# Design review: a minibinder against a bacterial DUF3842 family protein

The target was a bacterial protein of the DUF3842 family, and the sequence used may represent one domain of it.

Target sequence: MNTHTLKTICVIDGQGGGIGSTIIRKLKDRFGEDVEIVALGTNAIATAQMLKARANRGASGINAIVQTVRNADFIIGTIGIIMPHAMMGELTLEMAEAIALSPARKILLPLTQEKLDIVGLASTPLPQLVDELIERHGREFVSFK

Starting binder, 77 residues: SRKVFKMSDEQAQKIVNDAVEIYKAKGYEEEDARDAISFIVDILKEGTSMDAKEVLKWLGNNADNIVRDYKKYVKSQ

This is the structural model for those sequences.
Amino acid sequence: MNTHTLKTICVIDGQGGGIGSTIIRKLKDRFGEDVEIVALGTNAIATAQMLKARANRGASGINAIVQTVRNADFIIGTIGIIMPHAMMGELTLEMAEAIALSPARKILLPLTQEKLDIVGLASTPLPQLVDELIERHGREFVSFK
Amino acid sequence: SRKVFKMSDEQAQKIVNDAVEIYKAKGYEEEDARDAISFIVDILKEGTSMDAKEVLKWLGNNADNIVRDYKKYVKSQ
Repeated sequence: MNTHTLKTICVIDGQGGGIGSTIIRKLKDRFGEDVEIVALGTNAIATAQMLKARANRGASGINAIVQTVRNADFIIGTIGIIMPHAMMGELTLEMAEAIALSPARKILLPLTQEKLDIVGLASTPLPQLVDELIERHGREFVSFK
Repeated sequence: SRKVFKMSDEQAQKIVNDAVEIYKAKGYEEEDARDAISFIVDILKEGTSMDAKEVLKWLGNNADNIVRDYKKYVKSQ
């Protein structure tokens, strides 16, 4: 198998990296090394926690996020990763802009500490949201060319 | 694709020592560097997909972010 054909999944998180780590653990439990996961923390502690969750690579901060999302196939995180000043201000305007402009497919979980209600969504716990993400998109993560 | 790298205490200490020298060369005080690096290495010690060389490279490339974010973390405790 040619590793250059693997899809690149960027998981973006801030604060303590808990949501990002849960996403990564479940993806790696399901797909193992058939996915390449890049952990992108708004801070280095979040990145380290996501690396501990088995992300293949990690980087932190504005420049890392801006540069890395340009070449991603998927971007996964909470809806806060496209909301400037989310995550107690850790998510900068430049980060949100770079994420939104990326050609990657954005797969966003409706979990946030922000004052945000999305009409039409039921409240669903994080583990179940990640299971749904895998059910809906998992085949795309591991497709070969 | 690679197995999870779990560090022995000796491997962790070597990574910390090597990274501290890199941070000192960048102008950081040894104790600030050691405190921040040790905290991050303690997180990664139980497992990561990066091997020892990759961990050291990541620590070096992210020195400014690691020191800043560690100091912010300590203040928030």

The site centred on a target helix presenting the nonpolar residues A44, I45, A48 and L51, and continued through a loop bearing R54 to a strand containing G58 and S60. The starting binder covered it mainly with helices 2 and 3, assisted by their connecting loop and the N-terminal segment. All structures and binding effects here were estimates from a computational model, not measurements.

Each candidate carried one edit and was compared with the reference, the best design up to that point.

## I66→Q

Binder I66, in helix 3, rested against target A44. With glutamine in its place, predicted affinity fell sharply, and the starting design remained the reference. Q66 only grazed A44. An alanine methyl group offers an amide no hydrogen-bonding partner, so the edit probably gave up a close hydrophobic fit for nothing in return.

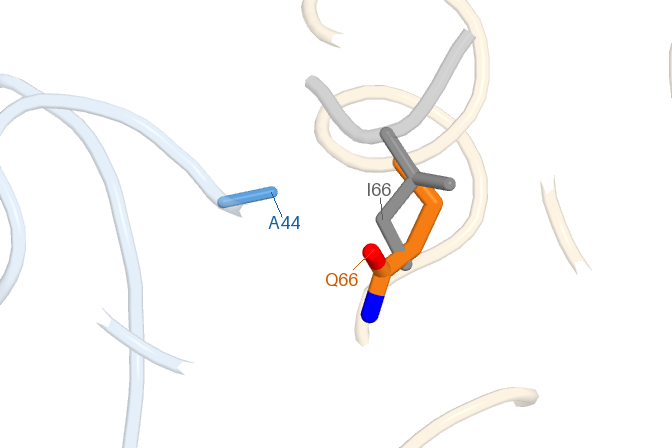
Binder I66→Q beside target A44, with the old side chain gray, the new one orange and the target blue. These views use one predicted model apiece and draw its polar contacts as dashes; the text follows the consensus of the predictions, so the two can differ.

## Y73→V

Further along helix 3, binder Y73 lay against target I45. Y73→V weakened modelled binding and was dropped. Valine still reached I45, but its short side chain probably covered it less well than the ring, and its β-branching is less suited to a helix.

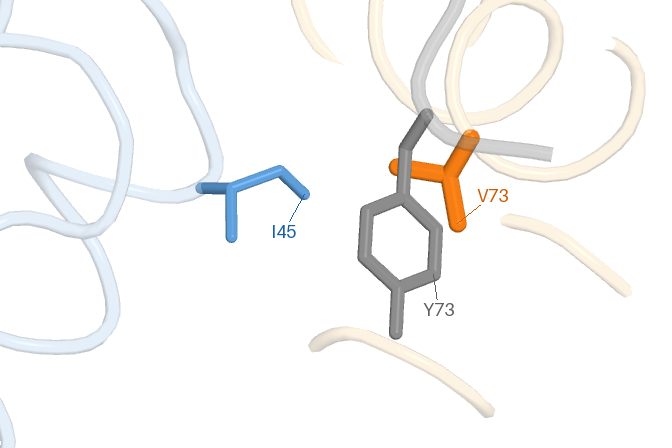
Binder Y73→V beside target I45.

## M50→L

Binder M50, in the loop between helices 2 and 3, contacted target L51. M50→L made the design a stronger predicted binder, and this candidate became the reference. L50 met the same target residue. Leucine has fewer rotatable bonds than methionine, so it may have made this nonpolar contact at a lower cost in flexibility.

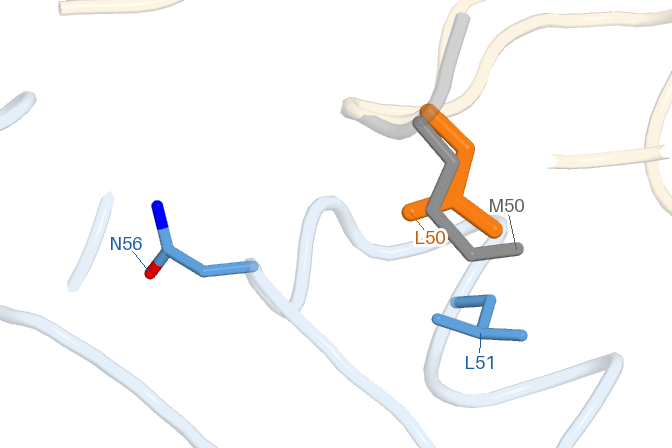
Binder M50→L with target L51 and N56.

## I40→W

Binder I40, in helix 2, sat against target I45 and A48. Computationally, the tryptophan candidate bound far less favorably than the reference and was discarded. It could not be placed reliably on the target, so its contacts were unknown. A plausible explanation was that the indole was too large for the space between the helices.

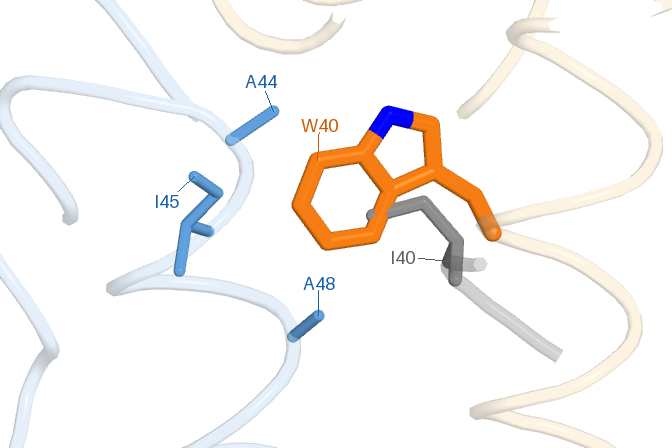
Binder I40→W with target A44, I45 and A48.

## I43→L

One turn along helix 2, binder I43 touched target A48, Q49 and K52. When leucine replaced it, computed affinity fell, so isoleucine stayed.

L43 kept all three partners. Elsewhere, binder S49 gained a hydrogen bond to the target A55 backbone and a contact with N56, while binder L44 lost target A48. The different branching may have shifted the helix enough to loosen its central packing.

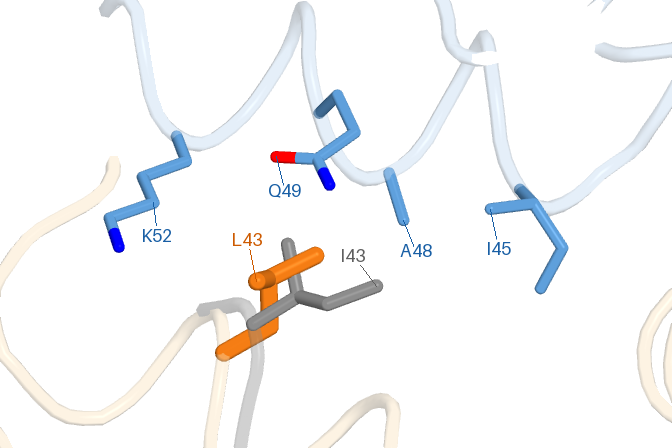
Binder I43→L with target I45, A48, Q49 and K52.

## V4→W

Binder V4, in the N-terminal loop, leaned on target R54. V4→W was predicted to weaken binding and was not kept. W4 still met R54, and binder S49 again picked up target A55 and N56, but binder W58 lost target A48 and L51. Accommodating a large ring at the rim apparently cost contacts at the centre.

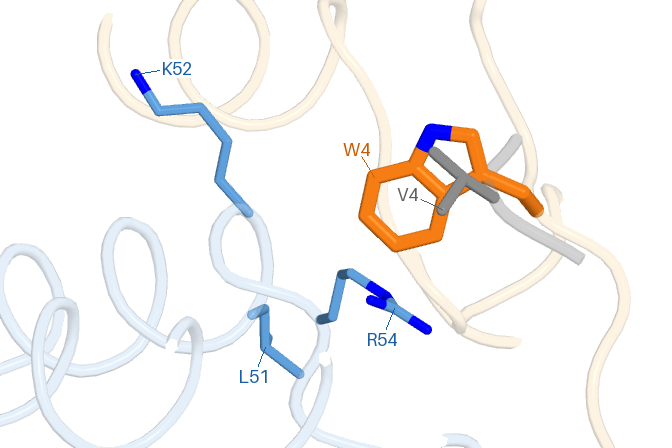
Binder V4→W with target L51, K52 and R54.

## S49→L

Binder S49, in the connecting loop, formed a hydrogen bond to the backbone of target R54. S49→L gave a stronger binder in the model and was carried forward alongside L50.

Leucine traded that bond for side-chain contacts with target R54 and N56, and binder R2 came against target E33. The new arrangement presumably outweighed one hydrogen bond, although the gain could have come from the loops settling differently as much as from leucine's own packing.

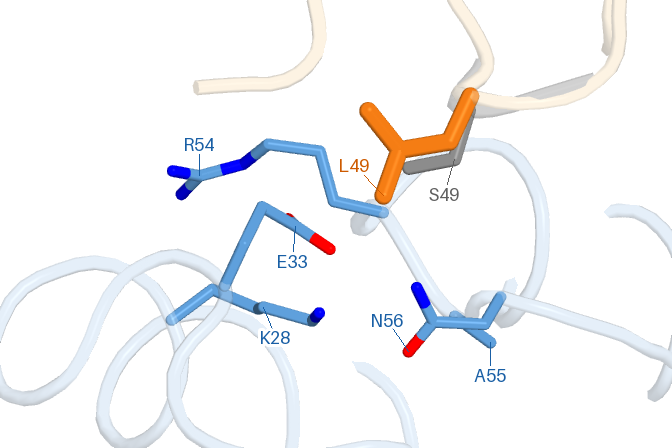
Binder S49→L with target K28, E33, R54, A55 and N56.

## L49→K

The newly installed binder L49 lay against target R54 and N56. In the computation, the lysine candidate bound less favorably than the reference, and leucine was retained. K49 formed a salt bridge with target E33 and touched R54 and A55, but not N56. Exposed salt bridges often yield little because both charges are already well solvated, and this one seemed to bring no net benefit.

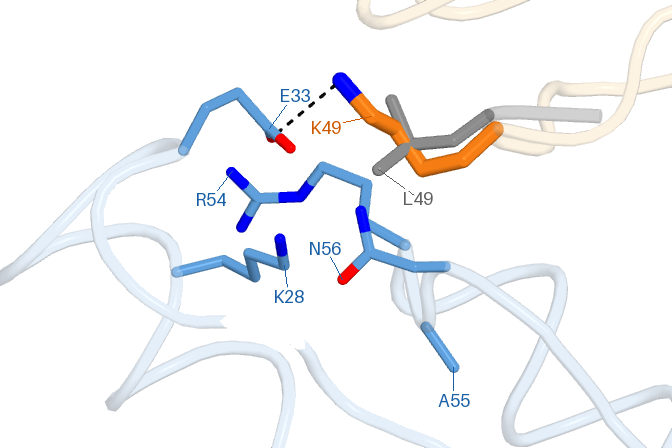
Binder L49→K with target K28, E33, R54, A55 and N56.

## L49→P

Binder L49, still in contact with target R54 and N56, was next exchanged for proline. Predicted affinity dropped steeply, and the reference stood. P49 touched target R54, A55 and N56, yet binder W58 lost target A48. Proline restricts the backbone and removes its amide hydrogen, which may have forced the loop into a shape that disturbed the central interface.

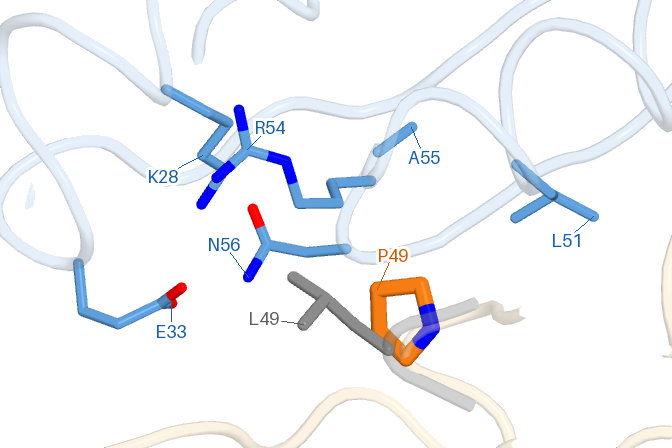
Binder L49→P with target K28, E33, L51, R54, A55 and N56.

## N62→H

Binder N62, in helix 3, only brushed A59 and S60 on the target strand. N62→H left computed binding essentially unchanged and was not adopted. Histidine settled against both residues and formed a hydrogen bond to the S60 backbone. Those additions may only have repaid the cost of stripping water from the polar groups involved.

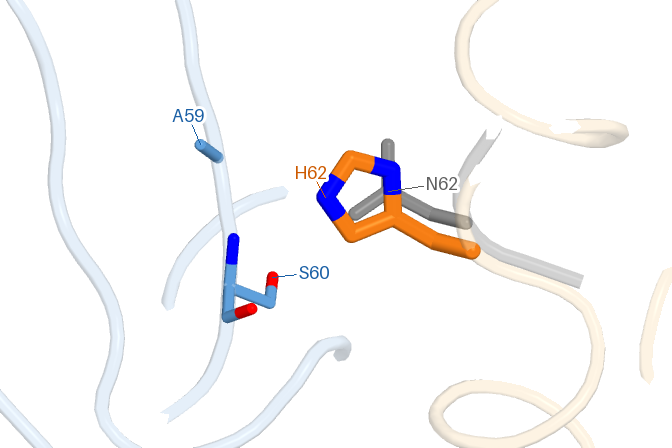
Binder N62→H with target A59 and S60.

## N62→E

Glutamate then replaced the same binder N62, with its marginal reach to target A59 and S60. The edit left the design a stronger predicted binder, and E62 joined L49 and L50 in the reference.

Like histidine, E62 contacted both residues and bonded to the S60 backbone, but it also formed a hydrogen bond to the S60 side chain. Binder N65 gained packing against S60, while binder D69 lost its packing against target A44. The extra bond to serine, whose hydroxyl suits a carboxylate, was a likely reason for the difference from histidine.

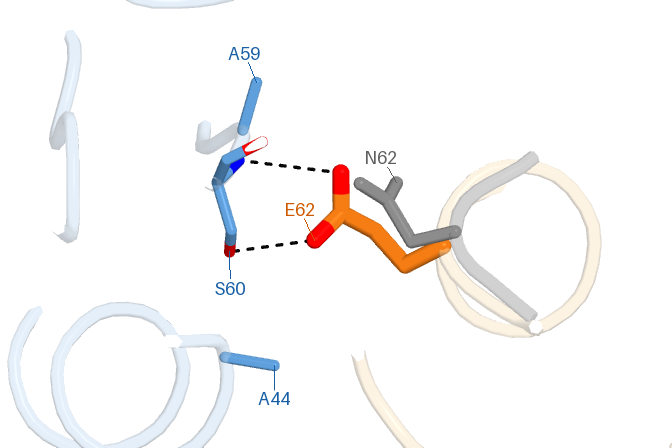
Binder N62→E with target A44, A59 and S60.

## T48→F

Binder T48, in the connecting loop, made only glancing contact with target L51. As modelled, the phenylalanine candidate bound less well than the reference and was set aside. F48 merely skimmed target L51, K52 and R54, while binder L44 and L50 both lost L51 and binder L49 lost target N56. The ring seemed to displace its neighbours without finding a seat of its own.

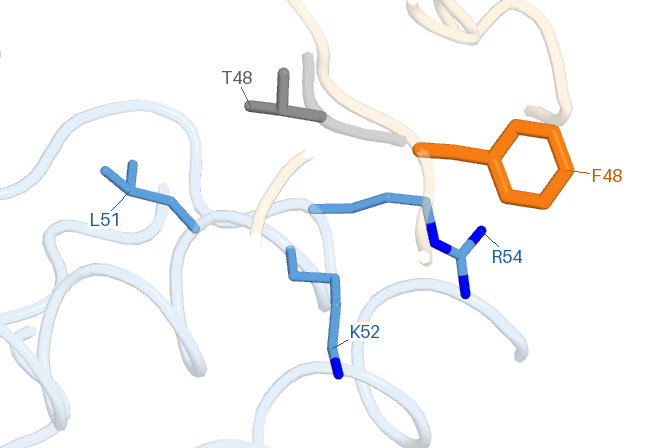
Binder T48→F with target L51, K52 and R54.

## S1→Q

Binder S1, at the N-terminus, scarcely reached target E33. With glutamine there, expected affinity held, and the reference was unchanged. Q1 made no consistent contact with the target, suggesting that the chain end contributed little with either residue.

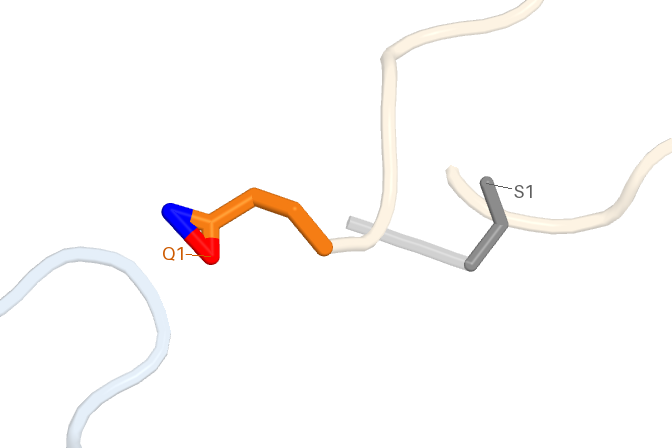
Binder S1→Q, with the old binder laid onto the new pose and no target residue close enough to be drawn.

## L49→K

Lysine again replaced binder L49, which touched target R54 and N56, this time in the reference containing E62. L49→K left predicted binding about the same, and leucine stayed. K49 made the same salt bridge to target E33 and the same contacts with R54 and A55 as before, so its contacts did not explain the milder outcome. In neither background did the charge pair improve on leucine.

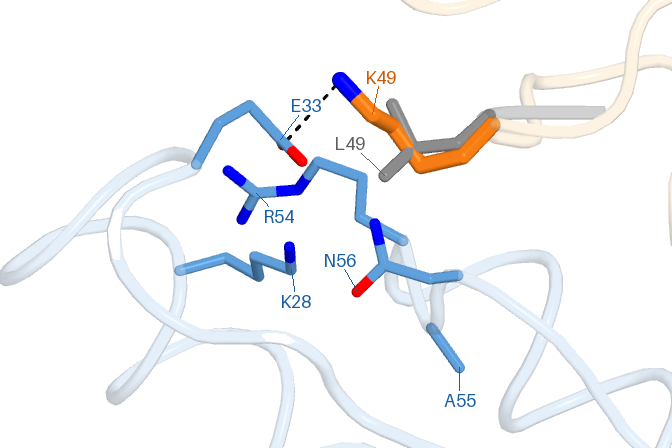
Binder L49→K with target K28, E33, R54, A55 and N56.

## D69→P

Binder D69, in helix 3, rested on target N43 and formed a hydrogen bond to the A44 backbone. D69→P produced a far weaker binder in the prediction and was rejected. P69 had no stable target contact. Aspartate is well suited to the free backbone amides at the start of a helix, where A44 sat. Proline removed that interaction and probably also distorted helix 3, two effects this candidate could not separate.

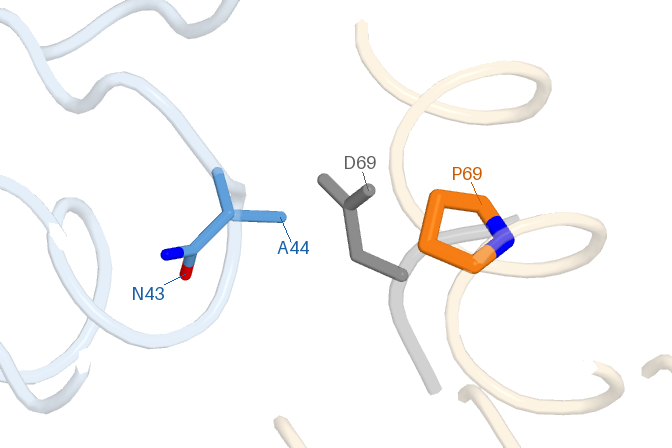
Binder D69→P with target N43 and A44.

## F39→H

Binder F39, in helix 2, lay against target I45. Computationally, the histidine candidate bound comparably to the reference, which kept phenylalanine. H39 preserved the I45 contact, suggesting that a smaller, more polar ring could supply enough flat surface here.

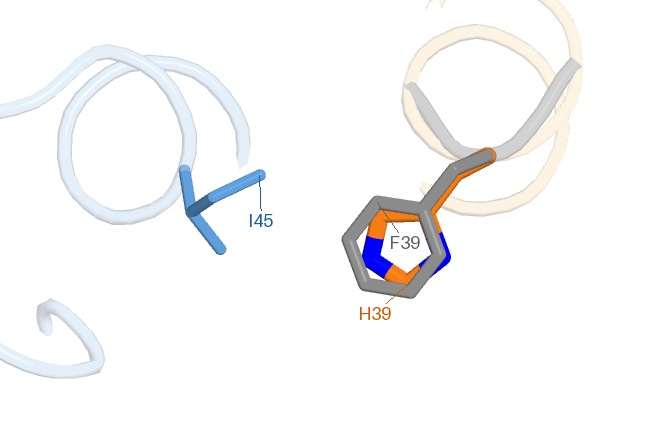
Binder F39→H beside target I45.

## L49→G

This edit removed the binder L49 side chain that met target R54 and N56. Predicted affinity held roughly level, and glycine was not carried forward.

G49 only lightly touched target L51, R54 and A55. However, binder L44 gained target K52, and binder T48 formed a hydrogen bond to the target L51 backbone. A more flexible loop may have recovered through its neighbours what it lost with leucine.

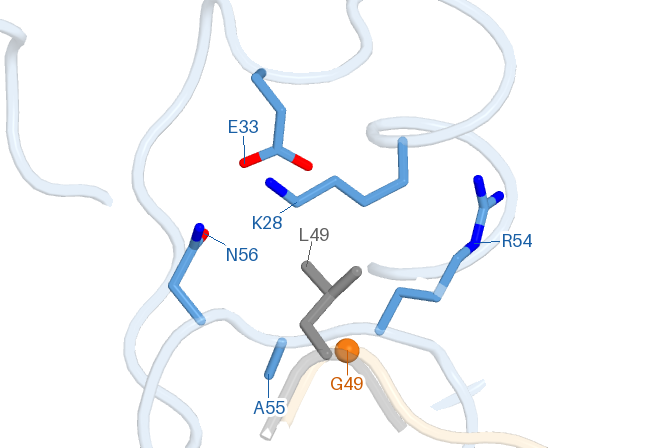
Binder L49→G with target K28, E33, R54, A55 and N56.

## L44→Y

Binder L44, in helix 2, contacted target A48 and L51. L44→Y made no clear difference to modelled binding, so leucine remained. Tyrosine kept both partners and added target K52, and binder T48 bonded to the L51 backbone. Binder I43 and E46 both lost their packing against K52, so the gains and losses plausibly cancelled.

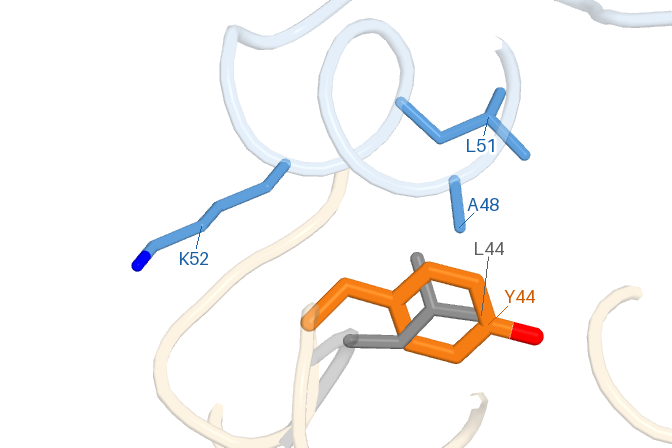
Binder L44→Y with target A48, L51 and K52.

## N65→Y

Binder N65, in helix 3, touched target S60 and formed a hydrogen bond to its backbone. N65→Y left the design an equally good predicted binder and was not adopted. Tyrosine lost the bond but lay across target S60 and G61, and this broader contact may have made up for it.

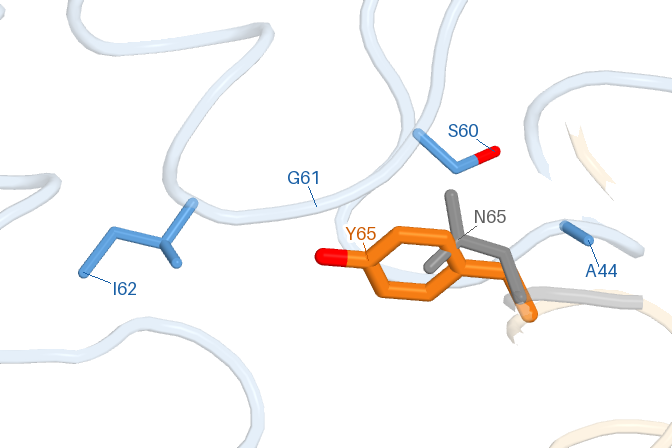
Binder N65→Y with target A44, S60, G61 and I62.

## The final design

The best design overall carried S49→L/M50→L/N62→E.

Final sequence: SRKVFKMSDEQAQKIVNDAVEIYKAKGYEEEDARDAISFIVDILKEGTLLDAKEVLKWLGNEADNIVRDYKKYVKSQ

It was predicted to bind far better than the starting design, and its interface was modelled with confidence. Each of the three edits had improved on its own reference when introduced alone.

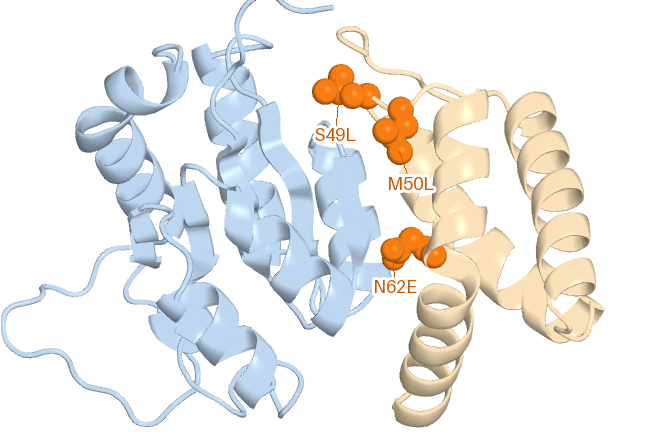
The whole final complex, with the target pale blue, the binder pale orange and the side chains that differ from the start as orange spheres.

## What the target wanted from a binder

The predictions favored a closely fitted nonpolar surface over target A44, I45, A48 and L51. On the binder, that meant isoleucine at 40, 43 and 66, tyrosine over valine at 73, and leucine over methionine at 50. Binder W58, never edited, spanned target T47, A48 and L51 and bonded to the G58 backbone, and both candidates that loosened its packing fared worse. Binder positions 39 and 44 were more forgiving, accepting histidine and tyrosine respectively.

Around this patch, the predictions favored acidic binder side chains making hydrogen bonds: E62 to the backbone and side chain of target S60, and D69 to the target A44 backbone, though D69 was compared only with proline. Binder E46 formed a salt bridge with target K52 whose value went untested, and binder position 65 accepted either asparagine or tyrosine. At binder position 49, leucine was preferred to serine, while glycine and lysine roughly matched it in the final background.

The predictions disfavored large rings at binder positions 4, 40 and 48, glutamine at 66, and proline at 49 or 69. New contacts at the rim were no guarantee of better predicted binding, particularly when packing against target A48 or L51 was lost in exchange.